A binder for this bacterial aspartyl protease had to cover a surface where nonpolar side chains and exposed backbone lay among charged and amide groups. Burying the nonpolar parts is favorable, but each polar group covered along with them gives up water and needs a new partner.

The target sequence was: MGMTNVQLKIKNPQDPKQEYEGRFLVDSGATYTVVPADILKRLGIKPQREEEFSLADGSIIKRKVGSALYEFEGKESAAPILFGEKGDSLLLGAFTLEALGLTLNPLSRTLHQAILRM

The starting design, a 63-residue minibinder with two helices, was: SELEEILDEAEAIAFDILIRLKKEVMEKVGDREERRKKYESLSKVYLKIIKELNEIYDELENQ

Co-folded model of the target and the binder:
Amino acid sequence: MGMTNVQLKIKNPQDPKQEYEGRFLVDSGATYTVVPADILKRLGIKPQREEEFSLADGSIIKRKVGSALYEFEGKESAAPILFGEKGDSLLLGAFTLEALGLTLNPLSRTLHQAILRM
Amino acid sequence: SELEEILDEAEAIAFDILIRLKKEVMEKVGDREERRKKYESLSKVYLKIIKELNEIYDELENQ
Repeated sequence: MGMTNVQLKIKNPQDPKQEYEGRFLVDSGATYTVVPADILKRLGIKPQREEEFSLADGSIIKRKVGSALYEFEGKESAAPILFGEKGDSLLLGAFTLEALGLTLNPLSRTLHQAILRM
Repeated sequence: SELEEILDEAEAIAFDILIRLKKEVMEKVGDREERRKKYESLSKVYLKIIKELNEIYDELENQ
């Protein structure tokens, strides 16, 4: 199973000068992008709601959800962002990939069976 | 304050509508470049709404 990373920027829609650029692990099996809460708090991104997500084993978790702007190579789009735990990886989800018009390289893409969806 | 709460709620509603519209675009528009352009346009509308709400907030707080 191959690992794909993308360098991209997140911004606060309320104050787009507040930005963070990082290396995101692409997880096309996850619906939404996840970023550690401490980074989002530094950007001033506030949680707007809490949603429930089912894990592959059937258990339910709750995560805070906010709004973020994502920028990659001059393309910008707003999409949900999940508040992750401190120390978590930056995960780039399927919704954000679609919103930015990004697709995985077909030649390097392996068949990926997601065990966890968020 | 009550004003801040109303504006926070308005911004959250606007974002929810934006995401729901993007999901409709994803379902109904087959051409990838056309979808990308629509996502971009929807995001610009959302950002304009946020800017105008903030301007109204600032005017009311200066009363």

All structures and outcomes were computed rather than measured, with each effect judged by comparing modelled interfaces. Every variant was made from the best design so far and compared with it.

The first variant, A12L/I19V, altered helix 1, where A12 rested against target Q48 and I19 against target P80 and F95. The result was a predicted loss, and the pair was dropped. The binder could not be placed reliably, so no new contacts were available to show whether the larger leucine or the smaller valine was responsible.

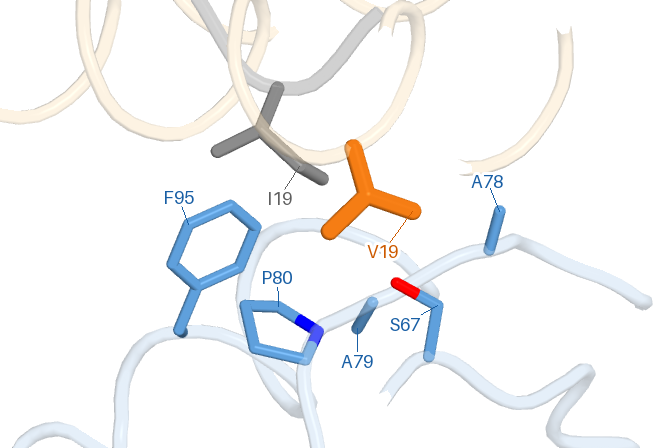
Binder I19V near target S67, A78, A79, P80 and F95, with the old side chain gray, the new one orange and the target residues blue. In every panel, a dashed line is a polar contact in that particular model; the description keeps to bonds found in a majority of the models.

A12S/K22L changed the same alanine and a lysine that hydrogen-bonded to target S77 and the A78 backbone while touching F95. Predicted stability was essentially unchanged, and the starting design stayed. In a shifted pose, S12 only grazed target Q48, and L22 lay against target P80 and F95. The new nonpolar contact may have roughly repaid the interactions given up.

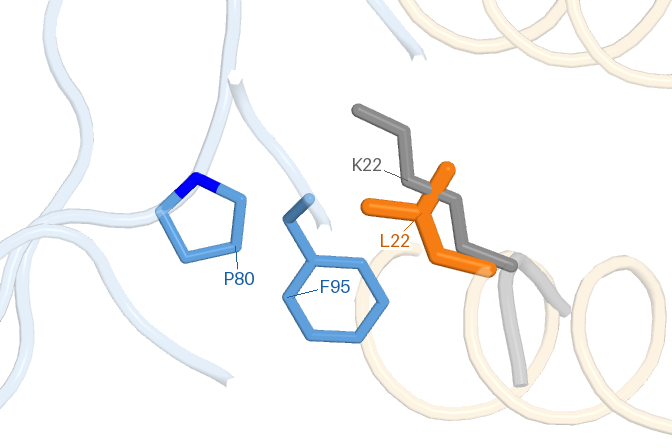
Binder K22L beside target P80 and F95, with the old binder overlaid on the new pose.

In K23V/Y39R, the lysine being replaced had leaned on target F95, while the tyrosine had covered target E98 and A99 and hydrogen-bonded to the glutamate. The pair was predicted to destabilize the complex and was discarded. No dependable pose emerged. Arginine might seem a natural partner for glutamate, but any attraction apparently failed to replace what the original residues supplied.

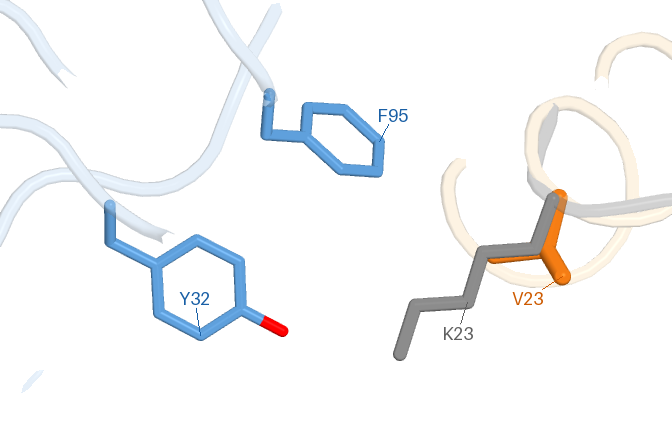
Binder K23V near target Y32 and F95, overlaid on the earlier design's pose.

R35T/E40H/I50T ranged along helix 2. R35 had formed a salt bridge with target E98, E40 had scarcely reached target E76, and I50 had lain against target Q14. A large predicted loss followed, and none was kept. The binding geometry became uncertain; removing the salt bridge or shrinking the isoleucine could each have contributed.

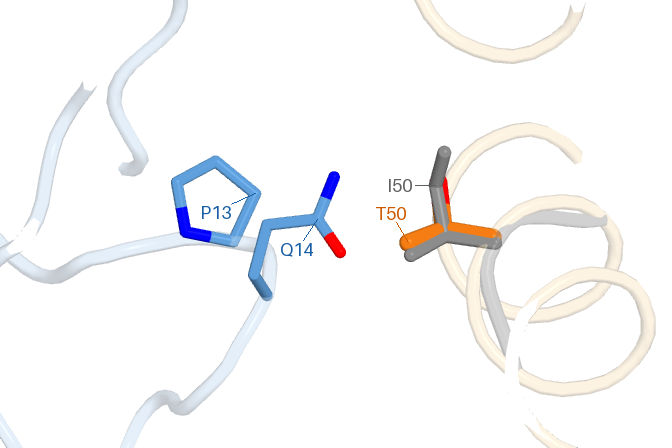
Binder I50T near target P13 and Q14, overlaid on the earlier design's pose.

K22L/R36H again replaced the lysine bonded to target S77 and A78, now with a change to an arginine that touched target G101 and sat near the like charge of target K75. This brought a predicted gain, and both substitutions were carried forward. L22 met target P80 and F95, while H36 hydrogen-bonded to target K75 and the backbone of E98 and G101. Exchanging repulsion for hydrogen bonds was a plausible cause, although R36H was never tested alone.

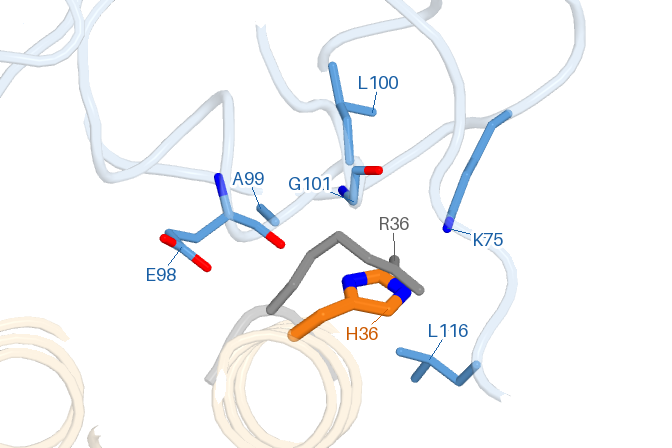
Binder R36H among target K75, E98, A99, L100, G101 and L116, with the old binder overlaid on the new pose.

Next came E11S/R32F, replacing a glutamate hydrogen-bonded to target Q14 and an arginine that only brushed target E98 and T103. The variant was predicted to stabilize the complex and became the best design so far. S11 preserved the hydrogen bond, and the F32 ring settled against target E98, G101 and A114. Either the added packing or the removal of a negative charge could have helped.

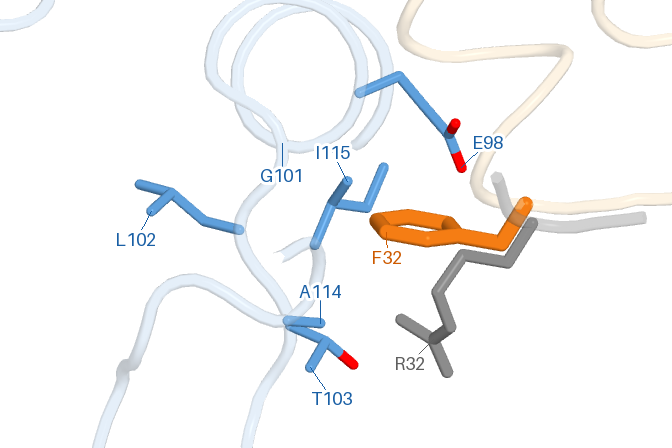
Binder R32F with target E98, G101, L102, T103, A114 and I115.

S11E/L47F restored glutamate in place of the serine bonded to target Q14 and enlarged a leucine that contacted target L69 and A78. The predicted loss was large, so both were rejected. E11 hardly met target Q14. F47 additionally reached target P13, but binder S43 lost its hydrogen bond to target S77, suggesting that the ring had disturbed its neighbors. The restored charge may also have mattered.

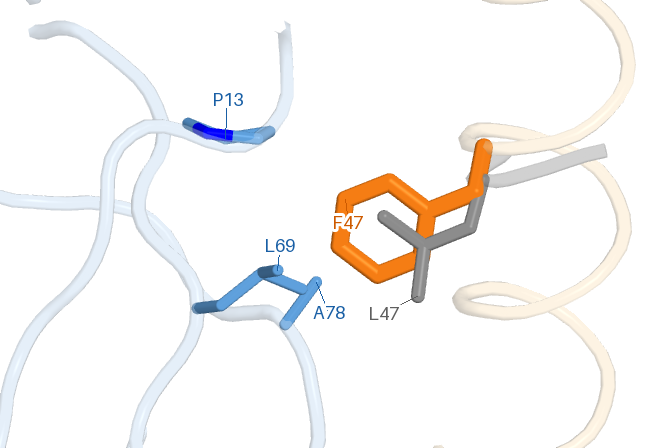
Binder L47F beside target P13, L69 and A78.

The single substitution F15L removed a ring spread across target Q48, R49, V65, G66, S67 and P80. It gave a predicted gain and was retained. Leucine kept the contacts with target Q48, V65, G66 and P80, while binder S11 traded its bond to target Q14 for a backbone hydrogen bond with Q48. The smaller side chain perhaps let helix 1 sit more comfortably against the target's strands.

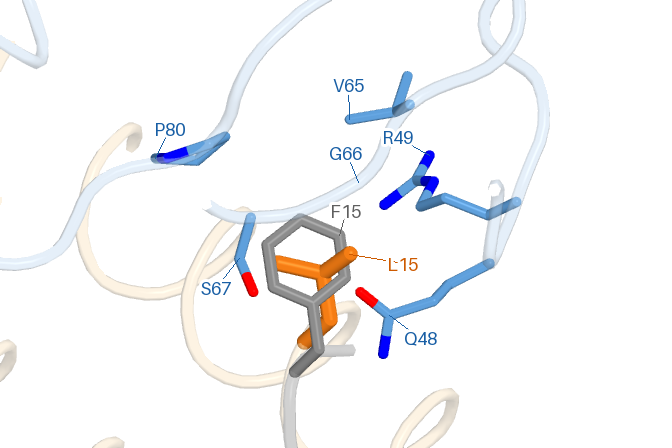
Binder F15L against target Q48, R49, V65, G66, S67 and P80.

L15F/I19V put the ring back on that patch and shortened an isoleucine touching target Y32, R49 and P80. The prediction showed no appreciable change, and L15 and I19 remained. F15 recovered its former contacts, while V19 no longer reached target Y32. Because leucine had been favored in isolation, the smaller valine may have offset the ring's bulk one helical turn away.

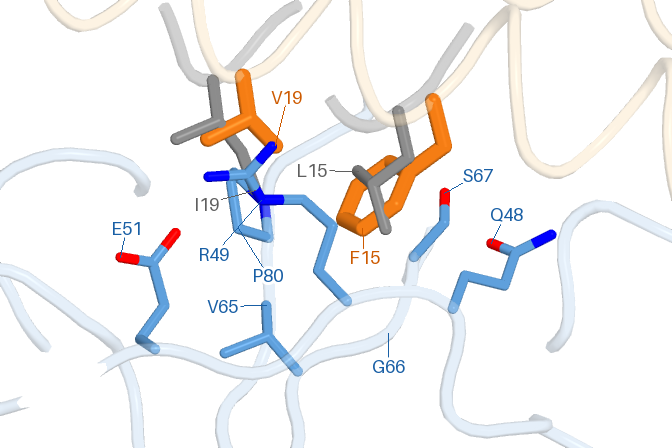
Binder L15F/I19V with target Q48, R49, E51, V65, G66, S67 and P80.

L22Y/Y39W enlarged two residues bordering target F95; L22 also touched target P80, and Y39 target E98 and A99. Together they were predicted to destabilize the complex strongly and were set aside. Y22 added a hydrogen bond to the target A78 backbone, and W39 kept the tyrosine's partners, though the backbone bond between binder S11 and target Q48 disappeared. Crowding was possible, but the contacts did not explain so large an effect.

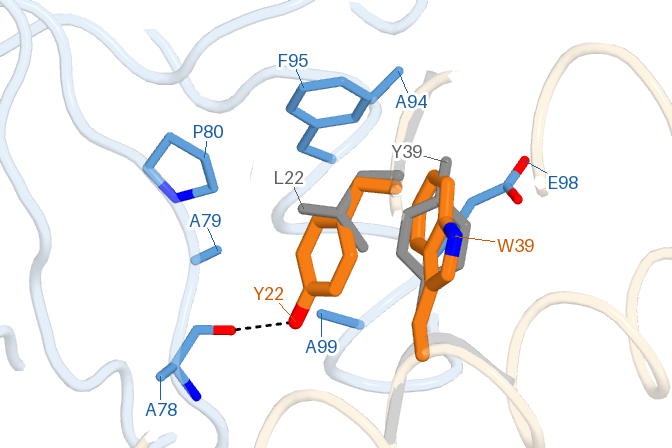
Binder L22Y/Y39W among target A78, A79, P80, A94, F95, E98 and A99.

S11K/E33R/E40Q made the binder more positive. S11 had made the backbone bond with target Q48, E33 had touched target L116, and E40 had lacked a consistent partner. A predicted gain carried all three forward. K11 bonded to target Q14 while keeping the backbone bond, whereas R33 only skimmed target I115 and M118, and Q40 target A99. Binder I19 also gained contact with target F95. The extra bond, the packing or the overall charge might have accounted for the gain.

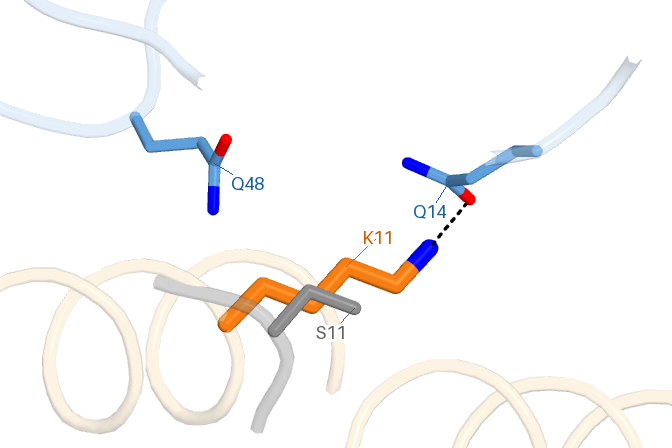
Binder S11K beside target Q14 and Q48.

L15N/F32R introduced polar residues at two nonpolar positions. L15 had covered target Q48, R49, V65, G66 and P80, and F32 had covered target E98, G101, L102, T103 and A114. This variant suffered a large predicted loss and was not kept. N15 hydrogen-bonded to target S67 and R32 to the target L102 backbone, but the pose moved, K11 lost both its bonds, and I19 left target P80. Asparagine probably made a poor cover for the nonpolar part of its patch.

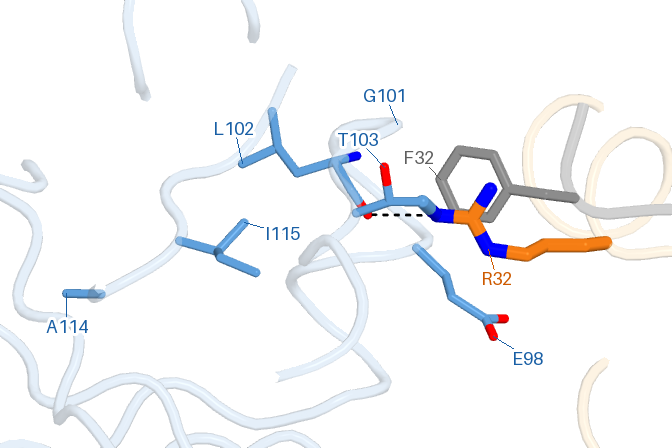
Binder F32R near target E98, G101, L102, T103, A114 and I115.

With L15H/I50F, rings replaced the leucine over target V65 and P80 and the isoleucine beside target Q14. Marked destabilization was predicted, and neither was adopted. H15 bonded to target S67 but lacked the P80 contact, and binder K11 lost its backbone bond with target Q48. F50 found no new partner. The contact changes pointed toward the histidine, without clearing the phenylalanine.

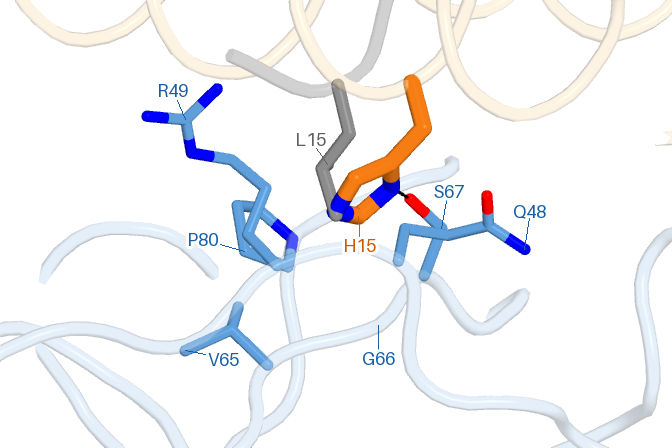
Binder L15H against target Q48, R49, V65, G66, S67 and P80.

K11E/L15F/H36R returned three positions to their starting residues. K11 had bonded to target Q14 and Q48, L15 had occupied the patch around target V65, and H36 had bonded to target K75 and the backbone of E98, A99 and G101. The outcome was a large predicted loss, leaving the best design so far in place. E11 kept both bonds and F15 added target S67, but R36 merely rested on target G101. Losing the histidine's bonds was a likely contributor.

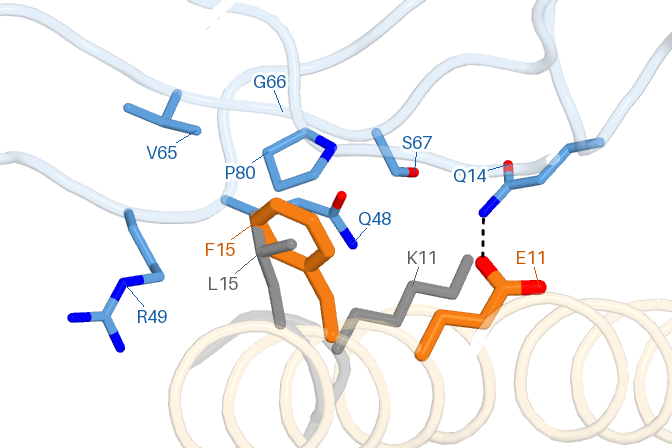
Binder K11E/L15F with target Q14, Q48, R49, V65, G66, S67 and P80.

L15F/F32R/H36R changed the same leucine and histidine along with the ring lying between target E98 and A114. It too was predicted to destabilize the complex greatly and was dropped. F15 again reached target S67, and R32 made only glancing contacts. R36 formed a salt bridge with target E98 and bonded to the L102 backbone, yet these seemed a poor exchange for the histidine's network.

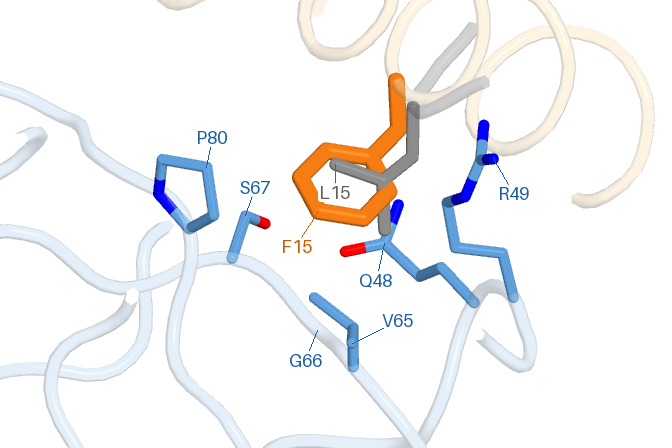
Binder L15F among target Q48, R49, V65, G66, S67 and P80.

L15M exchanged the branched side chain on target Q48, R49, V65, G66 and P80 for a flexible, unbranched one. Alone, it produced a large predicted loss, and leucine stayed. Methionine touched target S67 but left V65 and G66, and binder K11 lost both hydrogen bonds. Nonpolar character was apparently insufficient here without a matching shape.

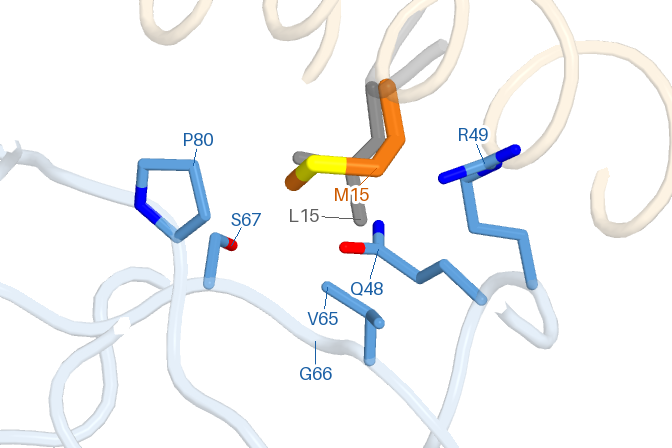
Binder L15M against target Q48, R49, V65, G66, S67 and P80.

F32R by itself removed the ring from target E98, G101, L102, T103 and A114. Predicted stability hardly moved, and F32 was kept. Arginine contacted only target T103, so the ring's broad packing seemed to be worth little. By inference, the earlier losses involving F32R arose mainly from the accompanying substitutions, and the gain from E11S/R32F may have owed more to the serine.

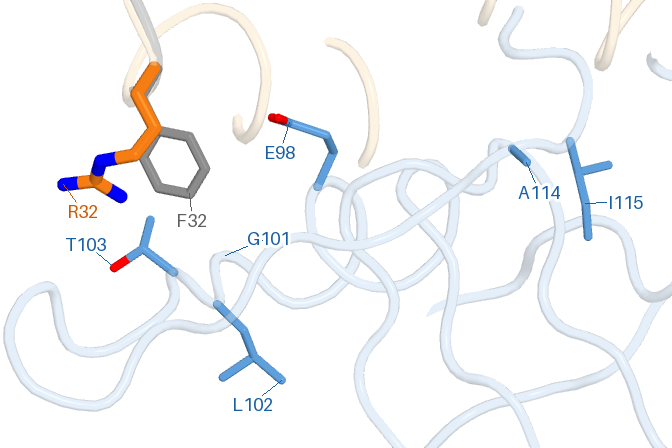
Binder F32R beside target E98, G101, L102, T103, A114 and I115.

Y39Q put an amide in place of the aromatic ring lying on target F95, E98 and A99. The complex was predicted to be much less stable, and tyrosine was retained. No trustworthy pose was found, but glutamine presumably lacked the broad, rigid face needed to cover this target helix.

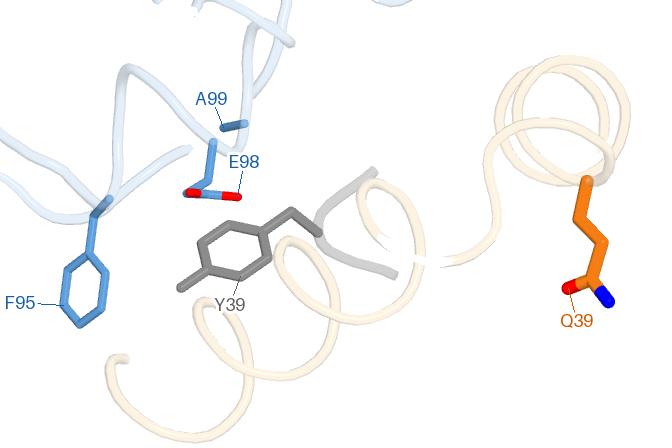
Binder Y39Q near target F95, E98 and A99, overlaid on the earlier design's pose.

The best design overall was E11K/F15L/K22L/R32F/E33R/R36H/E40Q, which showed a large predicted gain over the start and a confidently modelled interface. Its sequence was: SELEEILDEAKAIALDILIRLLKEVMEKVGDFRERHKKYQSLSKVYLKIIKELNEIYDELENQ

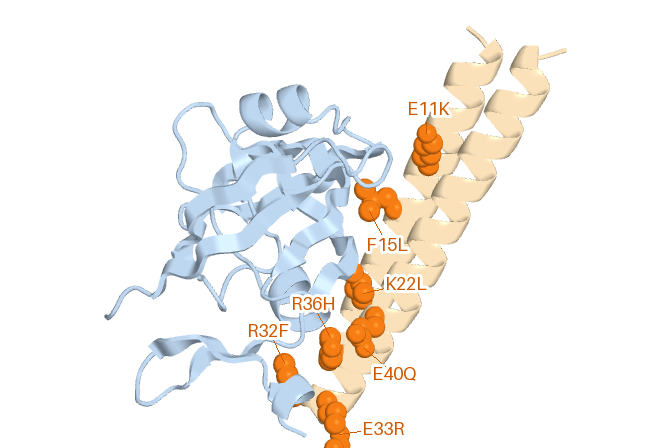
The whole final complex, with the target pale blue, the binder pale orange and side chains that differ from the start as orange spheres.

The predictions favored a closely fitted nonpolar center, with binder L15 on target V65, G66 and P80, binder I19 and L22 on target P80 and F95, and binder Y39 across target F95, E98 and A99. Single substitutions gave the clearest support to leucine at position 15 and tyrosine at 39. Around this center, the favored design placed histidine at 36 to bond with target K75 and nearby backbone, and lysine at 11 to reach target Q14, although both preferences came from combined substitutions. It also had salt bridges from binder D16, K23 and R35 to target R49, E51 and E98, respectively, and hydrogen bonds from binder S43, Y46 and N54, none tested individually. Binder position 32 accepted either phenylalanine or arginine.

The predictions argued against methionine at binder position 15 and glutamine at 39. With less certainty, they also disfavored polar residues at 15, glutamate at 11, arginine at 36 near target K75, and bulkier aromatic residues at 22, 39, 47 and 50. Matching the site's shape and satisfying its backbone groups appeared to matter more than simply touching more of the target.